# Designing a minibinder against an Amycolatopsis winged helix protein

The target was a winged helix DNA-binding protein from an unclassified Amycolatopsis.

Target sequence: MTADRTELNIDVAIFLRRAQLRKQLACEAALATIDLTLPQWGILHAASTQPDSSTHGLALLTGQSDQSAGAVVAGLEKRGLLDRFSAGGRAILHRLTEEGGRLVGQADRTVDEVMQQELGHFSDNDLKTLRRLLRRVVAP

Starting binder sequence: SKEYKEPEDPDEREMAREQAERAIKVIRRHIEEDPSRALWQVKFMAERTKYSWGRAALEGVEGIKDKREALRRILANAERWLREH

Structure prediction before any mutation:
Amino acid sequence: MTADRTELNIDVAIFLRRAQLRKQLACEAALATIDLTLPQWGILHAASTQPDSSTHGLALLTGQSDQSAGAVVAGLEKRGLLDRFSAGGRAILHRLTEEGGRLVGQADRTVDEVMQQELGHFSDNDLKTLRRLLRRVVAP
Amino acid sequence: SKEYKEPEDPDEREMAREQAERAIKVIRRHIEEDPSRALWQVKFMAERTKYSWGRAALEGVEGIKDKREALRRILANAERWLREH
């Protein structure tokens, strides 16, 4: 690998981490105003886009460990925001309740407002390009 | 009133198709054992998306009282949208 490619790889690794931390700090503050943590929102959002997911599936979708996702799911079920059901065999799956659907809608609007503040200086075409590239990073 | 858009590029087409396919999967999994819940879930998905599959899925569904009949209509509509996109 050439020195130019090595420098670029390192730049990308550094900026990905910094971008994630910036997003994390801003989103955590905003979600706290509606009594949600970032991991809770991540699980609710994943359940909204990928209904009937297992806890392991939700962990993969959110980048959490199975143990962390399990604790978050249990808490959301206790709050009446997720339901569980058996799909036969060993499979336990999760789905939004109606209240969970309402709350994830509110949370998504809250996150959208944060992202408008953070990324509002980008053009629509730049954001579409960023989305395309990030999708390739997470699902090569 | 809800406004929908057609997917404009290959990434949006892929995302919209994946959404429609997941709605279809929910219907097929639950239509027999839990139609009320399935109907709520797929309406939630169709109303939440910005893509035109959501509008297509709900065409002609208002006024259908039988939940399995409503789900069969949504399924057919979503499958048609997928064939056309």

Every structure here was computed, and every binding outcome was predicted from those models rather than measured.

## The binder's first two helices and nearby loops

The first variant combined p.Arg29Tyr and p.Lys50Gln. Binder Arg29, in helix 1, had formed a salt bridge with target Asp52, while the binder's loop residue Lys50 had sat near the like charge of target Arg131. With this pair, the binder ended up with about the same predicted affinity, and the starting design was kept. Tyr29 rested against target Ala87, and Gln50 had no steady partner. Relief of a repulsion may have offset the lost salt bridge.

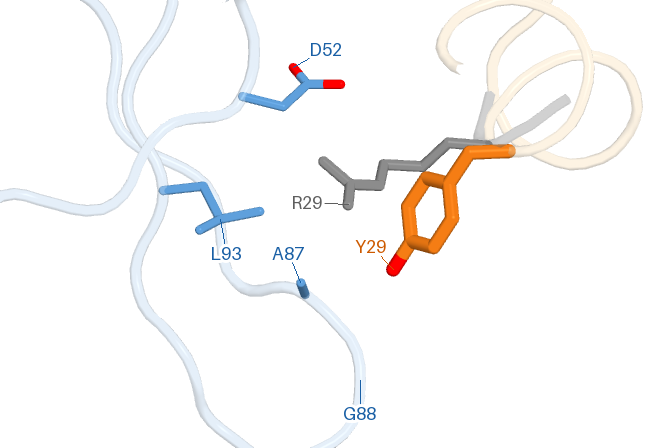
Binder p.Arg29Tyr near target Asp52 and Ala87, with the old side chain in gray, the new one in orange and target residues in blue. Here and below, any dashes link polar atoms that lie close in one sampled model; the description keeps to bonds found in a majority of the models.

Next, p.Arg29Met removed the same salt bridge, and p.Phe44Ile replaced a helix 2 ring that had lain against target Ser48, Leu96 and Gly101. In this variant, predicted binding was far weaker than in the starting design. The binder could not be placed reliably, so its contacts were unknown. Isoleucine branches close to the backbone and may have fitted poorly, although either substitution could have been responsible.

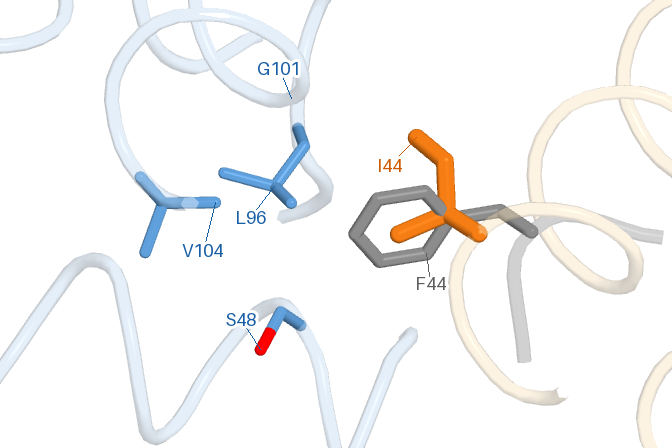
Binder p.Phe44Ile beside target Ser48, Leu96, Gly101 and Val104.

Another variant carried p.Ser1Met, p.Asp11Glu, p.Met15Glu and p.Arg37Tyr. On the binder, Ser1 had lacked a partner, Asp11 had touched target Arg132, and Met15 had lain along target Arg131 and Arg135. Binder Arg37 had leaned on target Arg95 despite their like charges and hydrogen-bonded to the backbone of target Leu96. The set was likely a setback for predicted binding. Glu11 paired with target Arg135 as binder Glu14 lost that bridge, and Glu15 only grazed the arginines. Tyr37 stayed against target Arg95 and hydrogen-bonded to target Asp52. Lost methionine packing and crowded negative charges may have outweighed any gains.

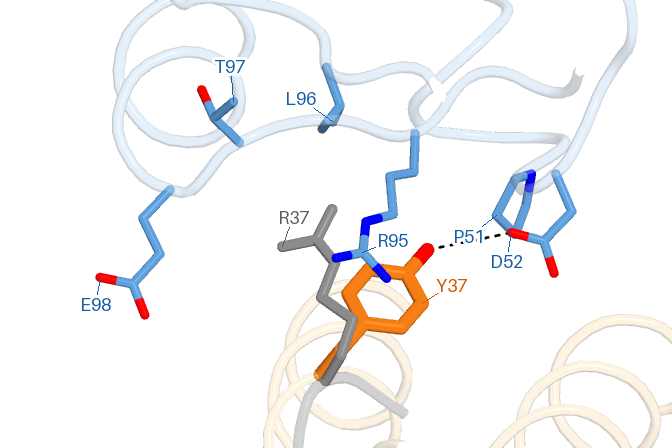
Binder p.Arg37Tyr near target Asp52, Arg95 and Leu96.

The substitutions p.Asp9Glu and p.Trp40Lys came together. Binder Asp9 had only brushed target Lys128, whereas Trp40 had covered target Thr97 and Glu98. By prediction, they likely made a far looser binder than the starting design. No dependable arrangement of the complex emerged. Trading a broad indole ring for a thin, charged chain seemed a likelier cause than lengthening the acid.

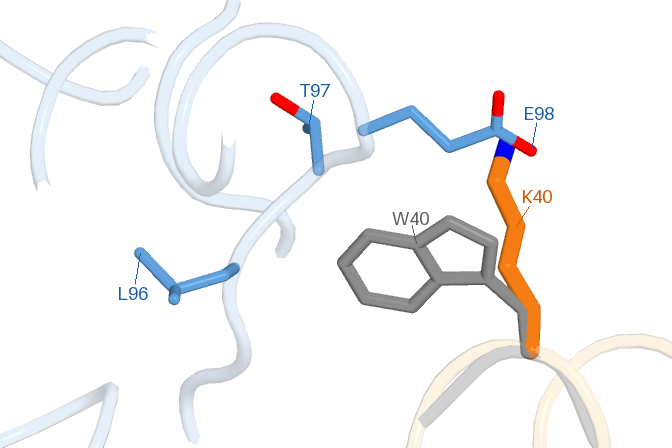
Binder p.Trp40Lys, overlaid on the earlier design's pose, beside target Leu96, Thr97 and Glu98.

In helix 1, p.Glu12Asp shortened a side chain that had bridged to target Arg131, and p.Met15Tyr replaced the methionine lying along target Arg131 and Arg135. Per the model, the pair probably did not alter affinity, and it was not kept. Asp12 lost the bridge, Tyr15 only skimmed target Thr49, and binder Glu8 and Glu14 lost their salt bridges too. The contacts did not explain why this cost so little.

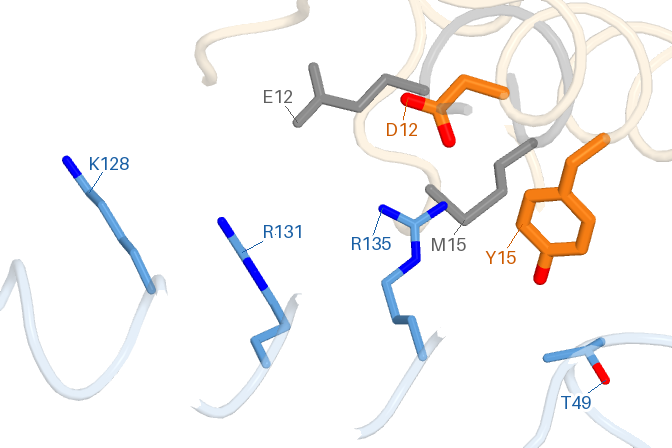
Binder p.Glu12Asp and p.Met15Tyr with target Thr49, Lys128, Arg131 and Arg135.

## Around target Asp52, Arg95 and Asp108

With p.Arg29His and p.Arg37Ser, the binder gave up both the arginine paired with target Asp52 and the one touching target Arg95 and Leu96. It ended up binding far worse in the prediction, with no well-defined position on the target. The shorter side chains may have been unable to span the gap between the proteins.

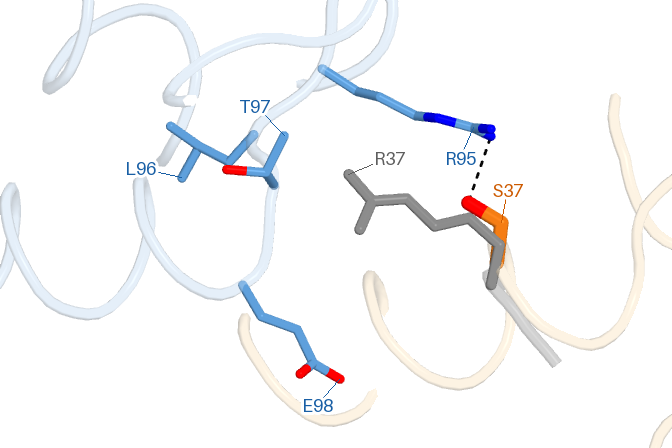
Binder p.Arg37Ser facing target Arg95, Leu96, Thr97 and Glu98.

The following variant joined p.Glu8Gln to p.His30Ala. Binder Glu8 had bridged to target Lys128, and His30 had hydrogen-bonded to target Asp52 while resting on target Phe85. Here the computed association was far weaker than in the starting design, and the binder's placement was uncertain. Alanine offers neither a ring nor a side-chain hydrogen bond, which plausibly mattered, though its effect was not separated from the lost charge.

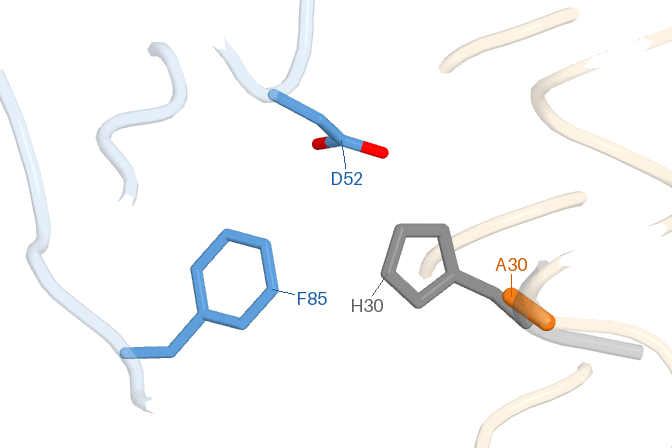
Binder p.His30Ala beside target Asp52 and Phe85.

In helix 2, p.Phe44Leu replaced the ring against target Ser48, Leu96 and Gly101, while p.Arg48Ala removed the salt bridge to target Asp108. The pair was predicted to be a large setback. No trustworthy bound structure resulted. These binder positions lay one helical turn apart, so shrinking both may have weakened a continuous stretch of the binding face.

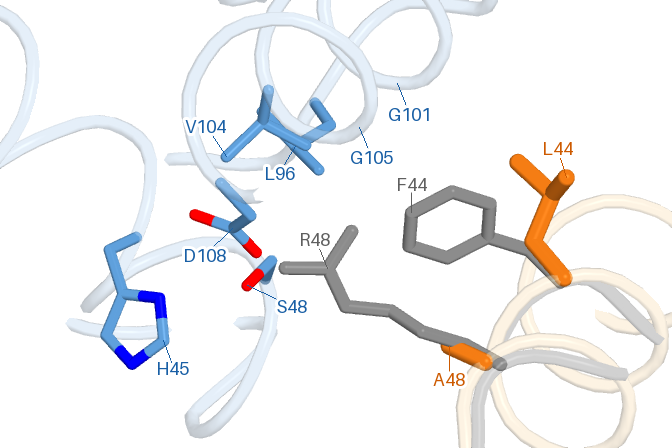
Binder p.Phe44Leu and p.Arg48Ala, overlaid on the earlier design's pose, near target Ser48, Leu96 and Asp108.

Then came p.Glu8Trp and p.Arg22Leu, at binder residues that had bridged to target Lys128 and touched target Gln50, respectively. They likely made the modelled binder looser than the starting design. Leu22 reached target Gln50 and Pro51, but Trp8 found no lasting partner, and binder Met15 slipped off target Arg131. The added nonpolar contact apparently did not repay those losses.

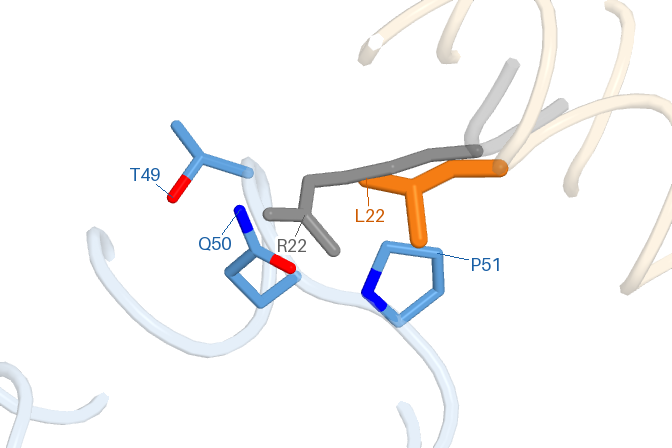
Binder p.Arg22Leu beside target Thr49, Gln50 and Pro51.

## The target's arginines and the binder's charges

The substitutions p.Arg37Tyr and p.Lys50Glu each replaced a positive binder residue near a target arginine. Arg37 had touched target Arg95 and the backbone of target Leu96, and Lys50 had neighbored target Arg131. Per the model, the pair probably boosted affinity, and it became the best design so far. Tyr37 lay against target Arg95, Glu50 formed a salt bridge with target Arg131, binder Asp11 paired with target Arg135, and binder Trp40 reached target Leu96. Removing repulsions while adding attraction was the likely reason. Tyr37 had also appeared in a poorer variant, so it did not guarantee a gain.

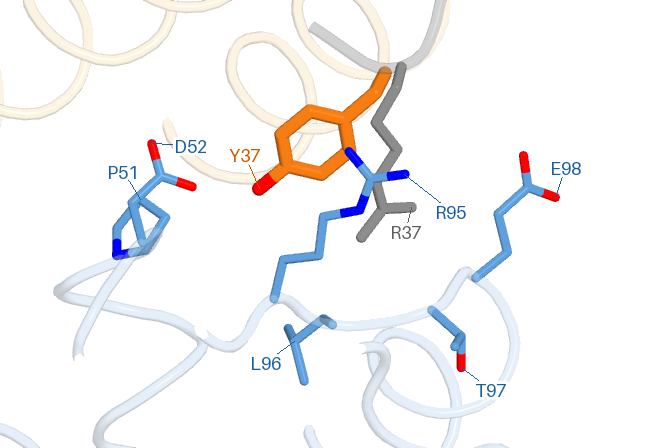
Binder p.Arg37Tyr with target Pro51, Asp52 and Arg95 through Glu98.

On this new background, p.Asp11Asn and p.Arg48Met were tried. Binder Asp11 had touched target Arg132 and bridged to Arg135, while binder Arg48 had hydrogen-bonded to target Ser48 and bridged to Asp108. As for this variant, it ended up with far worse predicted binding. The complex was too uncertain to interpret, but neither neutral replacement could form a salt bridge. Together with the earlier alanine, this suggested that binder Arg48 mattered, though it was never changed alone.

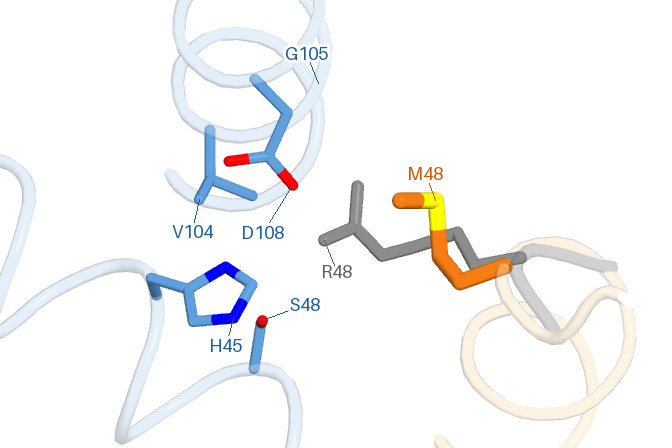
Binder p.Arg48Met, overlaid on the earlier design's pose, near target His45, Ser48 and Asp108.

A broader variant carried p.Lys5Arg, p.Met15Glu, p.Ile31Pro and p.Ser52Asp. In the binder, Lys5 had sat near the positive target residues Lys128 and Arg131, Met15 had rested on target Arg131 and Arg135, and Ile31 and Ser52 had made no steady contact. Its modelled hold on the target was far weaker than that of the best design so far. Arg5 kept the repulsion, and Glu15 bridged to target Arg135 as binder Asp11 let go. Pro31 and Asp52 stayed off the target, but proline may have distorted helix 1, since neighboring His30 stopped packing against target Asp52.

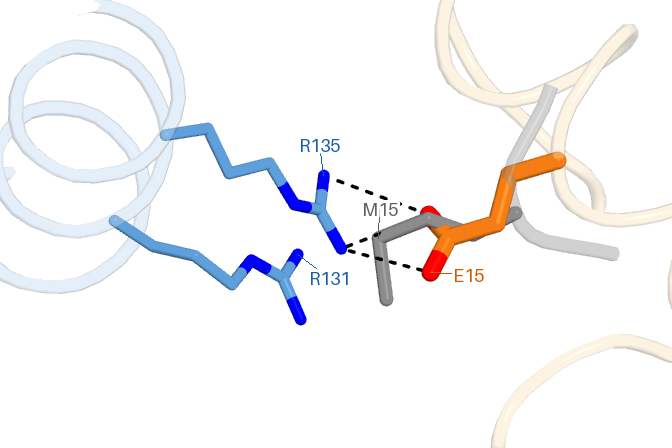
Binder p.Met15Glu beside target Arg131 and Arg135.

## The surface around target Pro51 and Leu96

Next, p.Glu33Lys reversed a binder charge with no steady target partner, and p.Phe44Met replaced the ring against target Ser48, Leu96 and Gly101. The pair was likely an improvement in predicted binding, and both substitutions were carried forward. Met44 still touched target Ser48 and Leu96, binder Arg29 reached target Ala87, and binder Gln41 hydrogen-bonded to the backbone of target Ser48. Unbranched, flexible methionine may have let the helix settle as isoleucine and leucine had not, but an indirect effect of Lys33 remained possible.

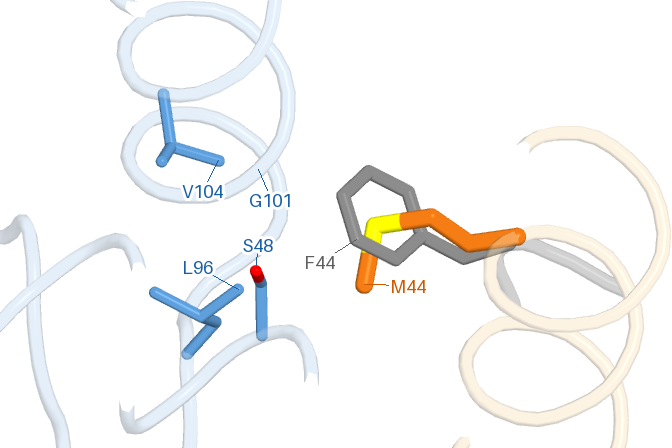
Binder p.Phe44Met beside target Ser48, Leu96, Gly101 and Val104.

Asparagines were then introduced by p.Arg29Asn and p.Trp40Asn. Binder Arg29 had bridged to target Asp52 and touched Ala87, while binder Trp40 had spread across target Leu96, Thr97, Glu98 and Gly101. These changes likely made the modelled binder far looser than the best design so far. Asn29 scarcely reached target Asp52, and Asn40 had no steady contact. Because an earlier variant had tolerated losing Arg29, the missing tryptophan surface was the stronger suspect.

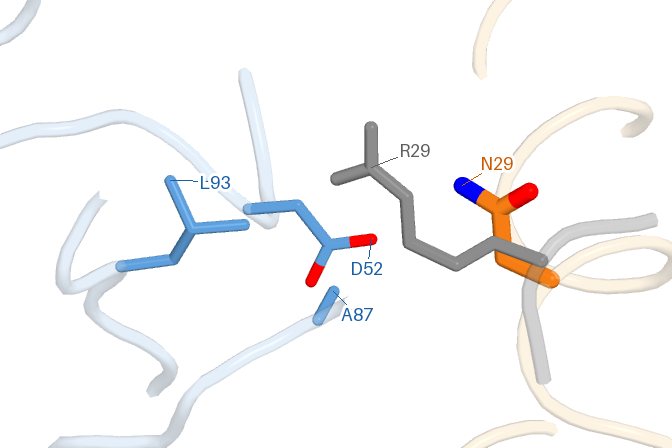
Binder p.Arg29Asn near target Asp52, Ala87 and Leu93.

The pair p.Arg22Leu and p.Gln41Ile followed. Binder Arg22 and Gln41 had hydrogen-bonded to the target backbone at Thr49 and Ser48, and touched target Gln50 and Pro51, respectively. Per the model, affinity probably fell sharply. Both new side chains met target Pro51, but neither could supply those hydrogen bonds, and binder Met44 shifted from target Leu96 to Gly101. Binder Glu8 and Asp11 also lost contacts, suggesting a poorer overall fit despite a new hydrogen bond from binder Tyr37 to target Asp52.

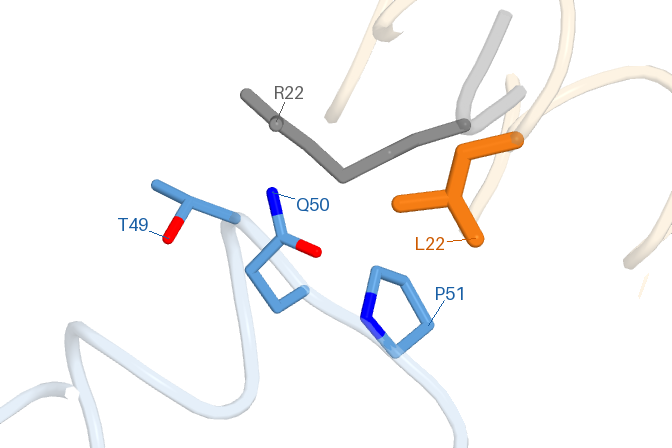
Binder p.Arg22Leu facing target Thr49, Gln50 and Pro51.

## The binder's loops and the middle of helix 2

In the loops, p.Lys5Arg changed the residue near target Lys128 and Arg131, while p.Glu50Lys restored lysine where glutamate had bridged to target Arg131. The binder ended up with worse predicted binding. Arg5 retained its like-charge neighbors, and Lys50 again faced a positive charge. Since position 5 changed little, this supported the inference that an acid suited binder position 50.

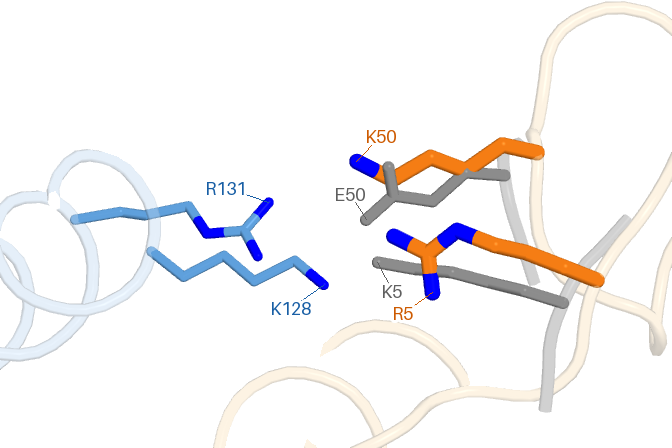
Binder p.Lys5Arg and p.Glu50Lys near target Lys128 and Arg131.

With p.Arg29Phe and p.Gln41Leu, hydrophobic residues replaced the arginine contacting target Asp52 and Ala87 and the glutamine contacting target Ser48 and Pro51. In this variant, binding was expected to be far weaker than in the best design so far. No reliable binding geometry was found. Losing a salt bridge and a backbone hydrogen bond, perhaps without compensating packing, could have accounted for it.

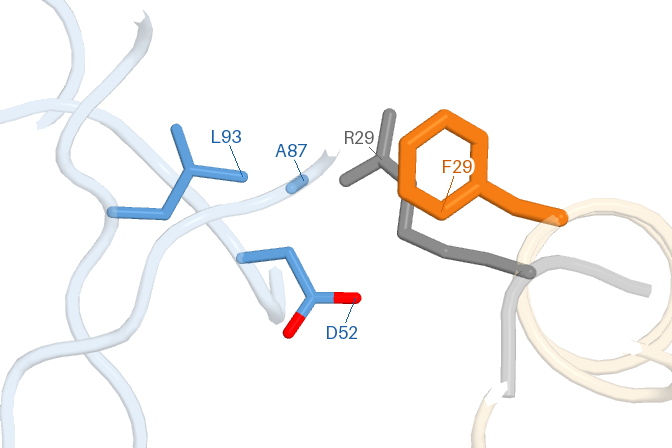
Binder p.Arg29Phe near target Asp52, Ala87 and Leu93.

Another variant combined p.Lys5Ser, p.Met15Ile, p.Ala20Val and p.Gln41Met. In the binder, Lys5 had neighbored target Lys128 and Arg131, Met15 had lain on target Arg131 and Arg135, Ala20 had lacked a partner, and Gln41 had engaged target Ser48 and Pro51. The set was a predicted improvement and became the best design so far. Ser5 and Val20 made no steady contact, Ile15 kept target Arg135, and Met41 spanned target Pro51 and Leu96. Binder Arg22 gained a hydrogen bond to the backbone of target Pro51, as did binder Tyr37 to target Asp52, although binder Glu8, Asp11 and Met44 lost contacts. Methionine's reach may have repaid glutamine's lost hydrogen bond where the branched residues had not, but reduced repulsion or the other substitutions could also have contributed.

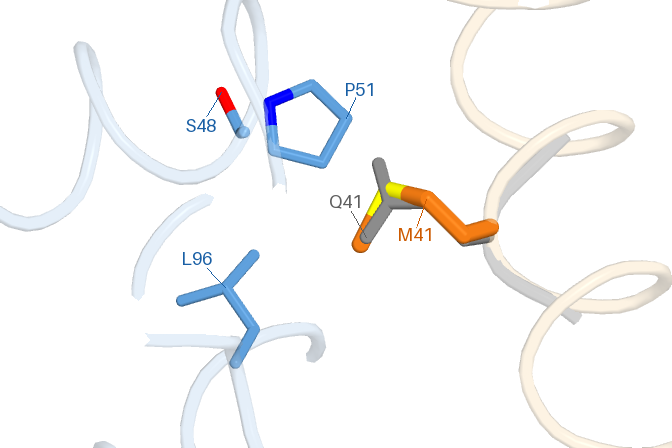
Binder p.Gln41Met with target Ser48, Pro51 and Leu96.

The substitution p.Gln19Lys altered a binder residue without a steady partner, and p.Glu50Pro removed the acid paired with target Arg131. Together they likely made the computed binder looser than the best design so far. Lys19 only brushed target Gln50, and Pro50 had no lasting contact. Binder Asp11 and Met44 regained contacts, but apparently these did not offset the lost salt bridge or a stiffer loop.

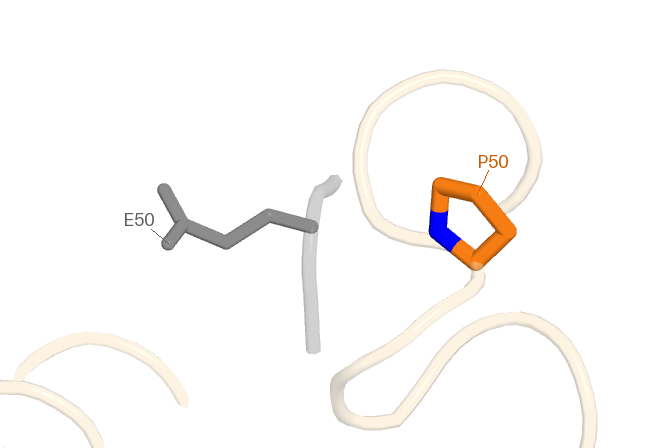
Binder p.Glu50Pro, with the old binder overlaid on the new pose and no target residue near enough to draw.

## The interface as a whole

The best design overall carried p.Lys5Ser, p.Met15Ile, p.Ala20Val, p.Glu33Lys, p.Arg37Tyr, p.Gln41Met, p.Phe44Met and p.Lys50Glu. It was predicted to bind far better than the starting design, with a confidently modelled interface.

Final binder sequence: SKEYSEPEDPDEREIAREQVERAIKVIRRHIEKDPSYALWMVKMMAERTEYSWGRAALEGVEGIKDKREALRRILANAERWLREH

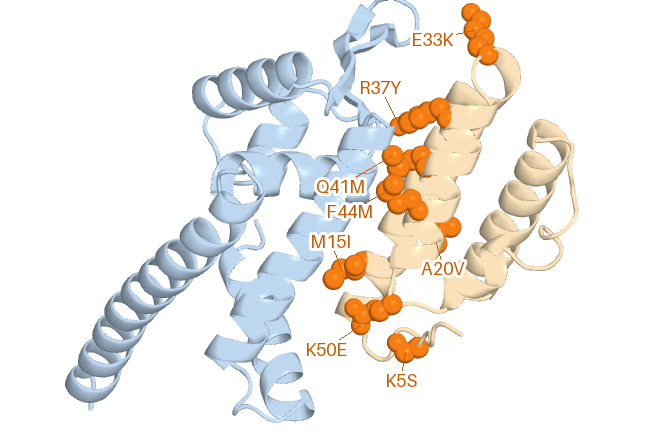
The final complex, with the target in pale blue, the binder in pale orange and side chains that differ from the start as orange spheres.

The predictions favored a binder with a nonpolar center: a broad ring at Trp40 over target Leu96 through Glu98 and Gly101, and Val26, Met41 and Met45 around target Pro51. At binder positions 41 and 44, variants with methionine fared better than those with leucine or isoleucine. Around that center, they favored binder Arg22 hydrogen-bonding to target Gln50 and Pro51, binder Arg29 and His30 facing target Asp52, binder Asp34 and Tyr37 beside target Arg95, and binder Arg48 paired with target Asp108. Toward the target's basic helix, they favored acids at binder positions 12 and, more clearly, 50, with a nonpolar side chain at 15.

The predictions argued against positive charge near target Arg131, proline in helix 1 or at binder position 50, and shrinking binder His30, Trp40 or Arg48. Because substitutions always came in groups, each of these single-position preferences remained an inference.